An antibody Fv against a HypC family chaperone

The starting design was an antibody Fv that used loops from both its heavy chain (HC) and light chain (LC) to sit against a bacterial hydrogenase formation chaperone of the HypC/HybG/HupF family. All structures and outcomes here were predicted, not measured, and real binding may differ.

Target: MCLAIPGQIKKINKDKAEVDFSGIRREISLILVTGAKVGDFVLAHAGIAIAKVDKKDAKEIIKMAGGL

Starting design: VH: EVQLVESGGGLVQPGGSLRLSCAASGFTSNFNQMNWVRQAPGKGLEWVSYIFLKSKIIYYADSVKGRFTISRDNAKNSLYLQMNSLRAEDTAVYYCARNTYKKTGKGAFKIIEYWGQGTLVTVSS VL: DIVMTQSPLSLPVTPGEPASISCRSSQSLLDIFGHKLLDWYLQKPGQSPQLLIYLASNRASGVPDRFSGSGSGTDFTLKISRVEAEDVGVYYCMQDILGITFGQGTRLEIK

This is the structural model for those sequences.
Amino acid sequence: MCLAIPGQIKKINKDKAEVDFSGIRREISLILVTGAKVGDFVLAHAGIAIAKVDKKDAKEIIKMAGGL
Amino acid sequence: EVQLVESGGGLVQPGGSLRLSCAASGFTSNFNQMNWVRQAPGKGLEWVSYIFLKSKIIYYADSVKGRFTISRDNAKNSLYLQMNSLRAEDTAVYYCARNTYKKTGKGAFKIIEYWGQGTLVTVSS
Amino acid sequence: DIVMTQSPLSLPVTPGEPASISCRSSQSLLDIFGHKLLDWYLQKPGQSPQLLIYLASNRASGVPDRFSGSGSGTDFTLKISRVEAEDVGVYYCMQDILGITFGQGTRLEIK
């Protein structure tokens, strides 16, 4: 699995979202996750959100990845 | 120094159960991915399962789905594999493996880098 | 899921000569940022696997520069510019897209 840092959903249009990965915005498919809302954090791979990540976990992952 | 030590392997009859353990030392992050990878005698590597993001994300190979359960105890820095309904084709050396983060270009990636010595599971009548 | 096919499965090489191992995936291994999600491992006789190359072309720490990786989308190559005796073992390619798949392995032997 490719680990990108979690991205925050900024906008949703149907089954797709604009997601902000620490300043880099990309269109991500939400087809594999349910109940995603603007402000939620997701992990993405190959242009598809593969998991929702709660805010506390997202902050810890971003901290750990930034400490590399 | 990072070390992974597997235990719990042995001889078991088809249909039986076995629980493998992996003791990890030299690192403590609850978010690092940990894996079970097996190798049948004389054969290649076959991924079995991984767990990460504490225990929120778990995947299994199709060949073990429904029979094997991966878990971790973050306080003990330990990884487990509960193997039920064992079959002859599950005979293998089982490796515990852990990812590290690697930077390249535009991101950080989890790459499997640390491996234990393996523990042998033999399933035979 | 994703099938990883290596060739050759057996590779006898004269010491000092180059070697090349091919890995083909049934689906593209590119991520949305253009990274090639293909790793190479070496398992020396009697040892656990060790990381050689990650993300198609990056050498892991301590790996000699005679090892190099390249590839695109579905076709990847590991090259050894001059094979040494210590390079004997089984080489595996691996992908990690929602689950992990290894190639069948390529056994490199000194002839």

Residues are numbered sequentially along each chain, not by an antibody scheme. HC Phe31, Leu53 and Tyr101 lay against the target's C-terminal helix, between Asp57 and Ala65, while HC Lys54 and Lys56 formed salt bridges with Asp57. The target's N-terminal Met1 and Cys2 sat among HC Tyr50, Phe52 and Phe109 and LC Leu37 and Asp96. LC Ile32 and Phe33 covered a target strand around Arg26.

1. HC K103R performed on a par with the starting design in silico. The CDR-H3 lysine had rested against target Leu68, whereas arginine hydrogen-bonded to the backbone of target Ala65. LC Asp96 also lost part of its hold on target Met1, so gains and losses may have cancelled.

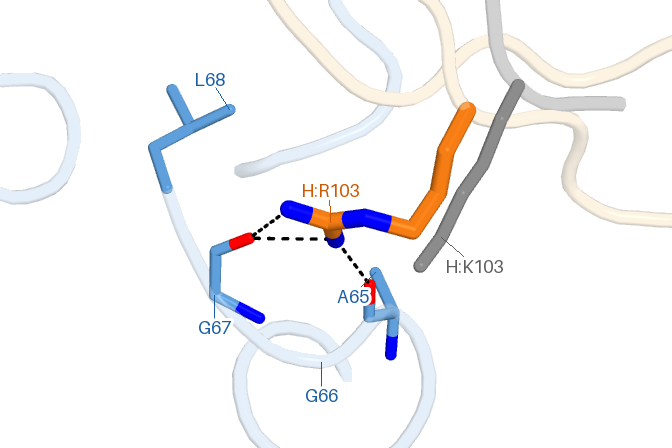
HC K103R, with the old side chain in gray, the new one in orange and target Ala65 to Leu68 in blue. In every panel, a dashed line is a polar contact in that particular model; some don't hold up in repeat predictions, and the text doesn't count them.

2. HC F31L made no appreciable difference. Leucine touched the same target helix residues as phenylalanine, namely Asp57, Glu60, Ile61 and Met64, suggesting that this surface did not require an aromatic ring.

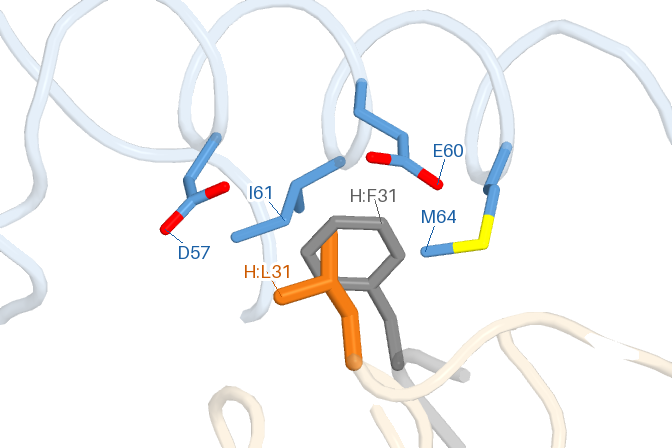
HC F31L beside target Asp57, Glu60, Ile61 and Met64.

3. With HC G107P, the candidate again came out level. Glycine had made no lasting contact, while the proline ring reached target Ile5 and HC Lys110 met target Cys2. The added contact brought no evident benefit.

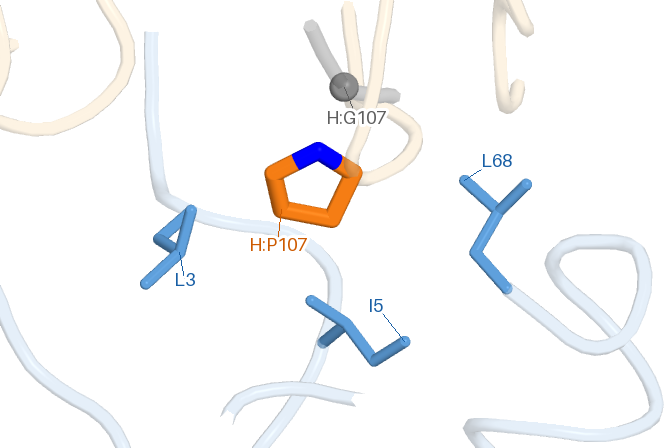
HC G107P with target Leu3, Ile5 and Leu68.

4. LC D96S left performance essentially unchanged. Serine preserved the main-chain hydrogen bond to target Met1 but gave up the aspartate's other contacts there, and LC Ile97 left target His45. The carboxylate appeared dispensable.

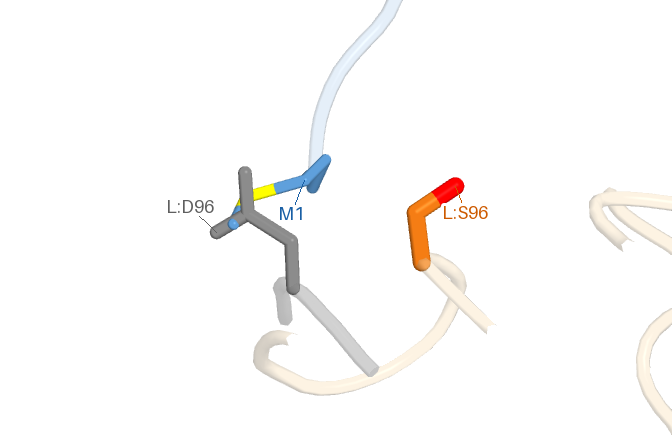
LC D96S next to target Met1.

5. HC S29W matched the starting design. Serine had only grazed target Met64, and tryptophan covered both it and Ile61. However, HC Phe31 lost Met64 and HC Leu53 lost Ile61, so the indole seemed merely to take over surface from its neighbours.

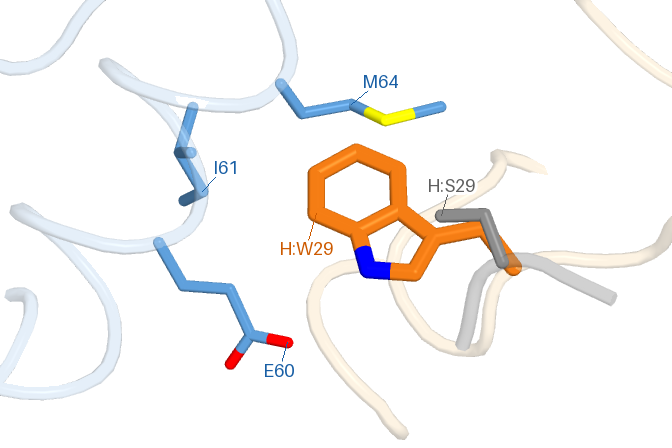
HC S29W with target Glu60, Ile61 and Met64.

6. LC L37I/D96S/L98I was also neutral. Ile37 lost the leucine's contact with target Cys2, Ser96 touched target Met1 without hydrogen bonding, and position 98 shifted a glancing contact from target Ile50 to His45. Together with small rearrangements elsewhere, these changes had no clear cost.

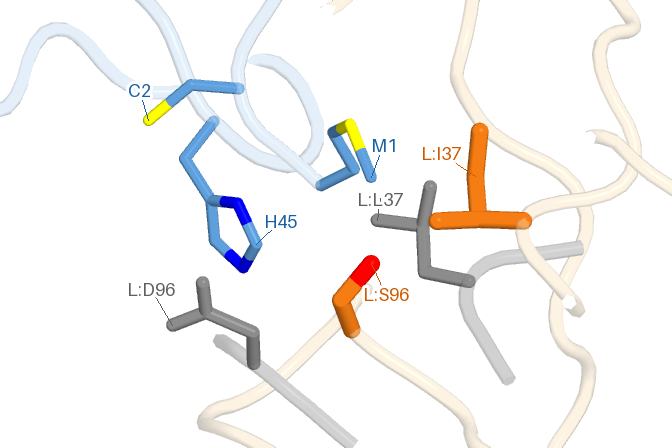
LC L37I/D96S with target Met1, Cys2 and His45.

7. HC Y50R underperformed the starting design in silico. Tyrosine had lain against target Met1, and with arginine the complex could not be placed reliably. A positive charge plausibly suited neither the hydrophobic methionine nor its free amino group, although there was no dependable structure to confirm this.

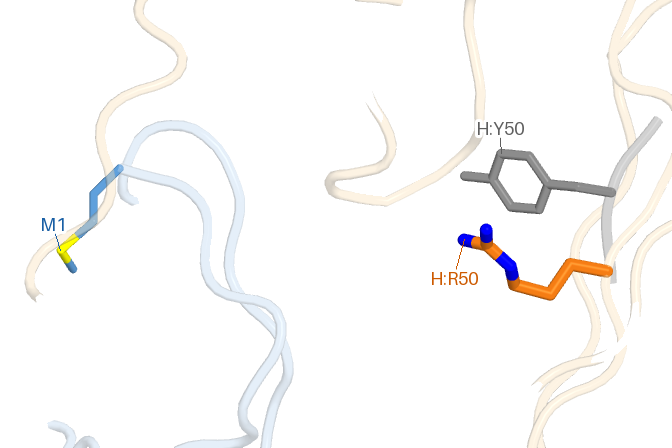
HC Y50R and target Met1.

8. The candidate carrying HC L53R/Y101K and LC L30F underperformed too, and its binding mode was uncertain. HC Leu53 had contacted target Val53 and Ile61, HC Tyr101 had covered target Met64 and Ala65, and LC Leu30 had lacked a stable partner. Placing charges on that nonpolar patch was a likely cause, but no mutation was tested alone.

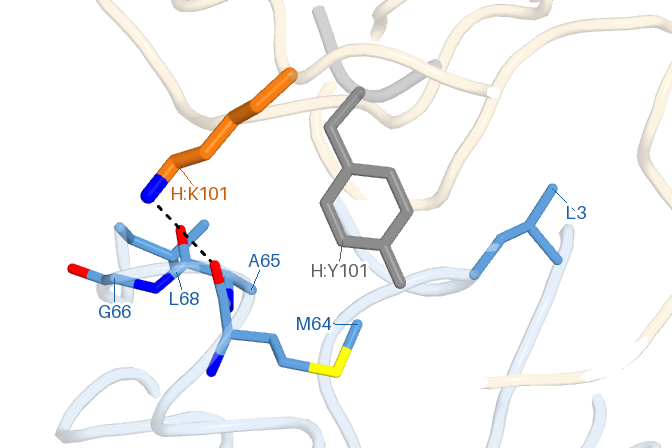
HC Y101K with target Leu3, Met64, Ala65 and Leu68.

9. HC K56L with LC L30R/D96A came out even, leaving the starting sequence as the working design. HC Leu56 exchanged salt bridges to target Asp54 and Asp57 for contact with Ala51. LC Arg30 found no partner, and LC Ala96 touched target Met1 without the former hydrogen bonds. Neither set of polar contacts seemed essential.

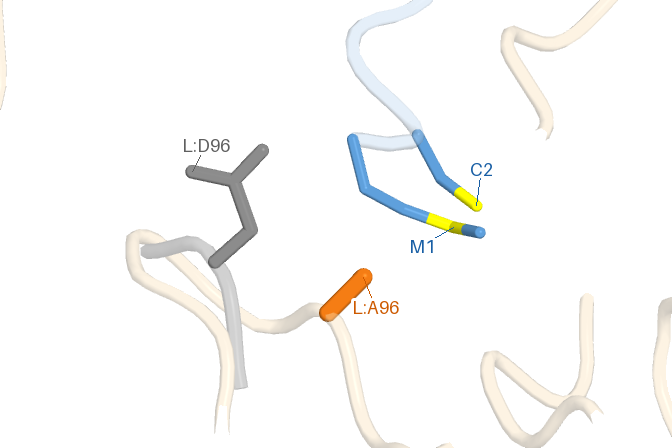
LC D96A beside target Met1 and Cys2.

10. HC K103R/K110Q with LC D96S outperformed the working design in silico, and all three were carried forward. HC Arg103 moved from target Leu68 to Ala65. HC Gln110 made a main-chain hydrogen bond with target Met1, which lysine had scarcely reached, while LC Ser96 kept only packing there. K103R and D96S had each been neutral alone, which pointed to K110Q or to the combination.

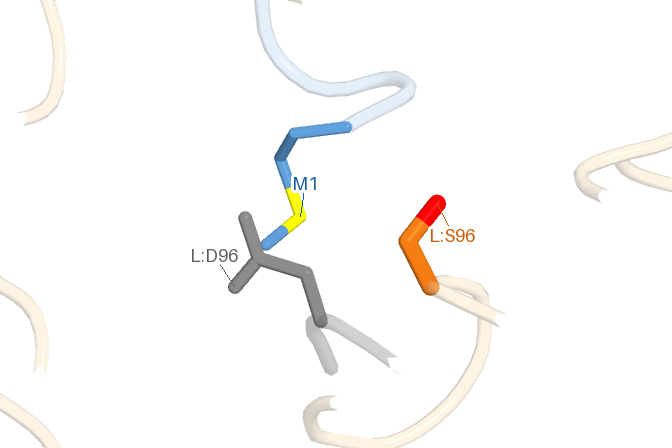
LC D96S with target Met1.

11. HC G107P, on this new background, outperformed the working design and was kept. Where glycine had brushed target Ile5, proline nestled against Ile5 and Phe21. The adjacent HC Ala108 traded packing on Ile5 for a main-chain hydrogen bond, and HC Tyr101 also reached Ile5. Proline may have stiffened CDR-H3 in a shape suited to backbone pairing, but its earlier neutrality implied a dependence on the mutations just acquired.

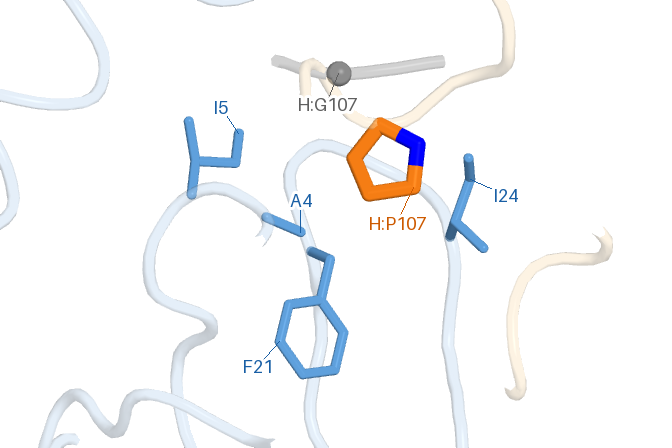
HC G107P among target Ala4, Ile5, Phe21 and Ile24.

12. LC G99R underperformed in silico. Glycine had lightly touched target Met1, and arginine made no persistent contact. Despite some new packing elsewhere, the main-chain bonds from HC Ala108 to target Ile5 and HC Gln110 to target Leu3 disappeared. The long, positive side chain may have disturbed the target's N-terminal segment.

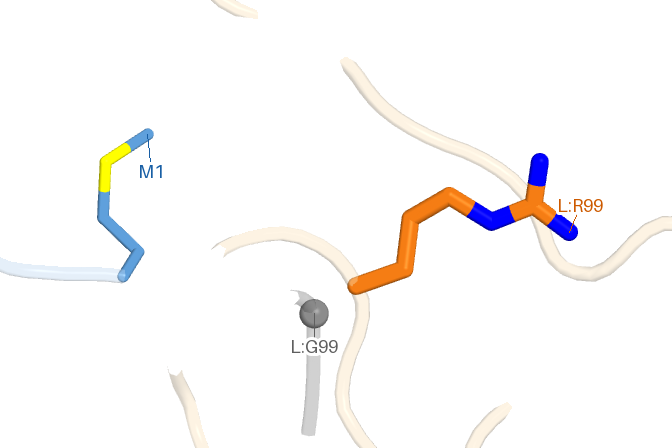
LC G99R and target Met1.

13. HC L53Y with LC F33L/G99D tied with the working design and was set aside. HC Tyr53 retained target Leu43 and Val53 and added hydrogen bonds to Asp57 and the Asp54 backbone. The smaller LC Leu33 kept target Phe21 but lost Ala4, Ile24 and Arg26, and LC Asp99 had no stable partner. Heavy-chain gains may have offset light-chain losses.

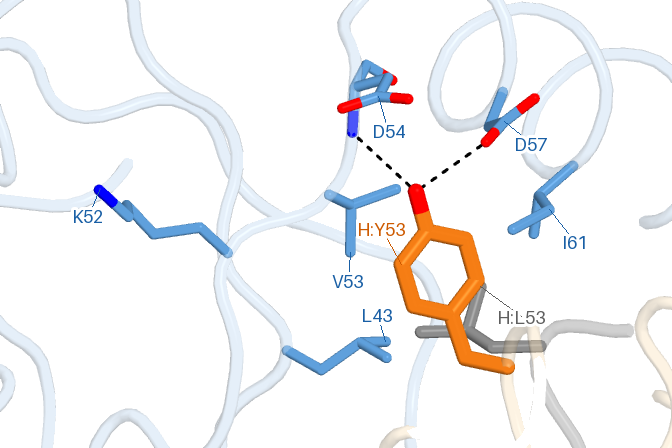
HC L53Y with target Leu43, Val53, Asp54 and Asp57.

14. HC F31L, tried again, outperformed the working design and was adopted. Leucine kept the ring's contacts with target Asp57, Glu60 and Ile61. Elsewhere, HC Ser29 gained a hydrogen bond to target Glu60, HC Arg103 met target Gly66, and HC Ala108 paired with the backbone of target Gly67. The smaller side chain perhaps let the helix and tail settle, an advantage absent on the starting background.

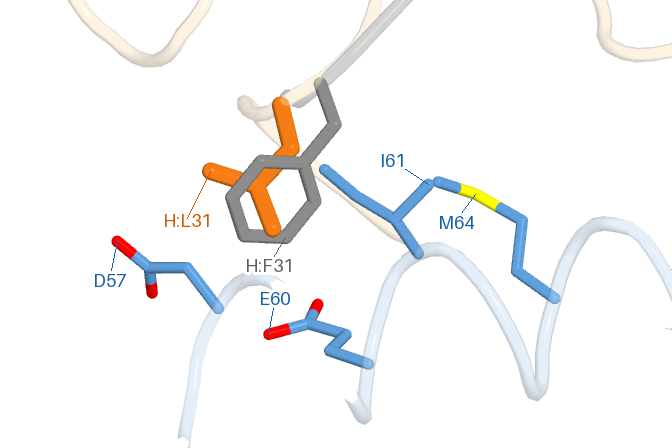
HC F31L against target Asp57, Glu60, Ile61 and Met64.

15. The HC N30S candidate outperformed in silico and became the working design. Neither residue engaged the target consistently. LC Gly99 gained a main-chain hydrogen bond to target Met1 and HC Arg103 left target Gly66, but these remote changes did not readily explain the result.

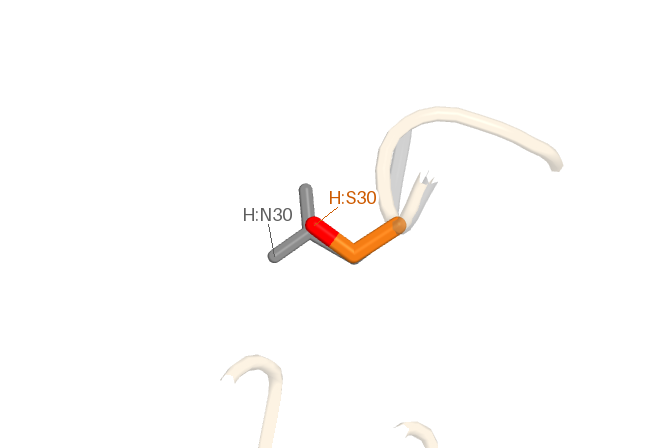
HC N30S, with no target residue near enough to be drawn.

16. LC I32E brought no net change and was not retained. Glutamate kept the backbone hydrogen bond to target Arg26 and added bonds to the target's main chain at His45, Ala46 and Gly47. Packing on Arg26 was lost, as was LC Phe33's contact with target Ile24. These losses, with the cost of desolvating a carboxylate, may have absorbed the gain.

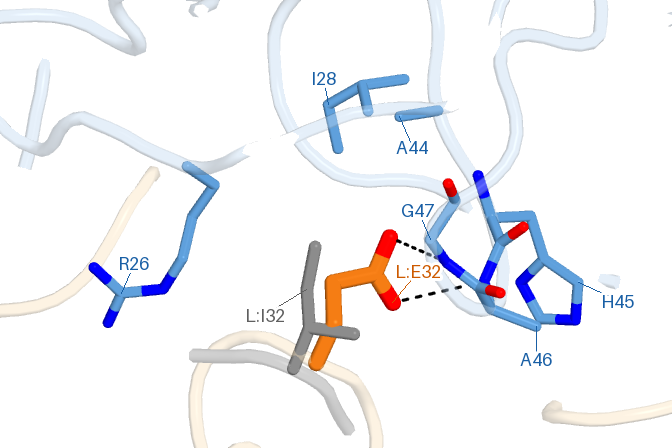
LC I32E with target Arg26, His45, Ala46 and Gly47.

17. HC L31Y/L53V with LC I32Y underperformed by a wide margin. HC Tyr31 added target Met64 and a hydrogen bond to Asp57, and HC position 53 shifted from target Val53 to Ile61. LC Tyr32 reached target Glu27, Ile28 and Gly47 but lost the hydrogen bond to Arg26. Hydrogen bonds elsewhere to target Met1, Glu60 and Leu68 also vanished. The tyrosines may have displaced the target, although no single mutation could be blamed.

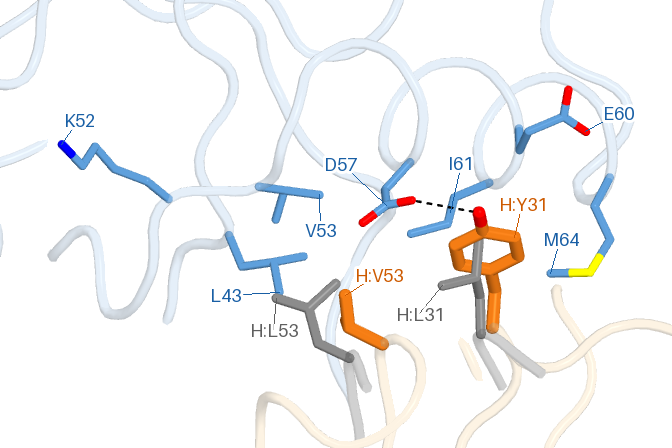
HC L31Y/L53V with target Val53, Asp57, Glu60, Ile61 and Met64.

The best design was candidate 15, carrying HC N30S/F31L/K103R/G107P/K110Q and LC D96S. It far outperformed the starting design in silico, and its interface was predicted with confidence.

Final design: VH: EVQLVESGGGLVQPGGSLRLSCAASGFTSSLNQMNWVRQAPGKGLEWVSYIFLKSKIIYYADSVKGRFTISRDNAKNSLYLQMNSLRAEDTAVYYCARNTYKRTGKPAFQIIEYWGQGTLVTVSS VL: DIVMTQSPLSLPVTPGEPASISCRSSQSLLDIFGHKLLDWYLQKPGQSPQLLIYLASNRASGVPDRFSGSGSGTDFTLKISRVEAEDVGVYYCMQSILGITFGQGTRLEIK

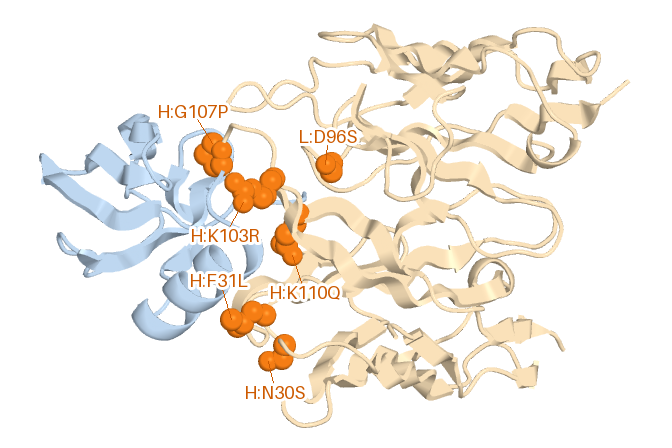
The final complex, with the target pale blue, the binder pale orange and the mutated side chains as orange spheres.

Overall, the predictions favored a binder that paired with the backbone of the target's N-terminal segment: LC Gly99 with Met1, LC Ser96 with Cys2, HC Gln110 with Leu3 and HC Ala108 with Ile5. Rings surrounded that pairing, with HC Tyr50, Phe52 and Phe109 along the segment and HC Pro107 and LC Phe33 on target Phe21 and Ile24. On and beside the target helix, the favored arrangement was leucine at HC 31, hydrophobic or aromatic residues at HC 53 and 101, and polar partners, HC Lys54 and Ser29, for target Asp57 and Glu60.

The predictions disfavored arginine at HC 50 or LC 99, the combination that put positive charges at HC 53 and 101, and the one that put tyrosines at HC 31 and LC 32. Added contacts alone were a poor guide, and context mattered: proline at HC 107 and leucine at HC 31 helped only after other parts of the interface had changed.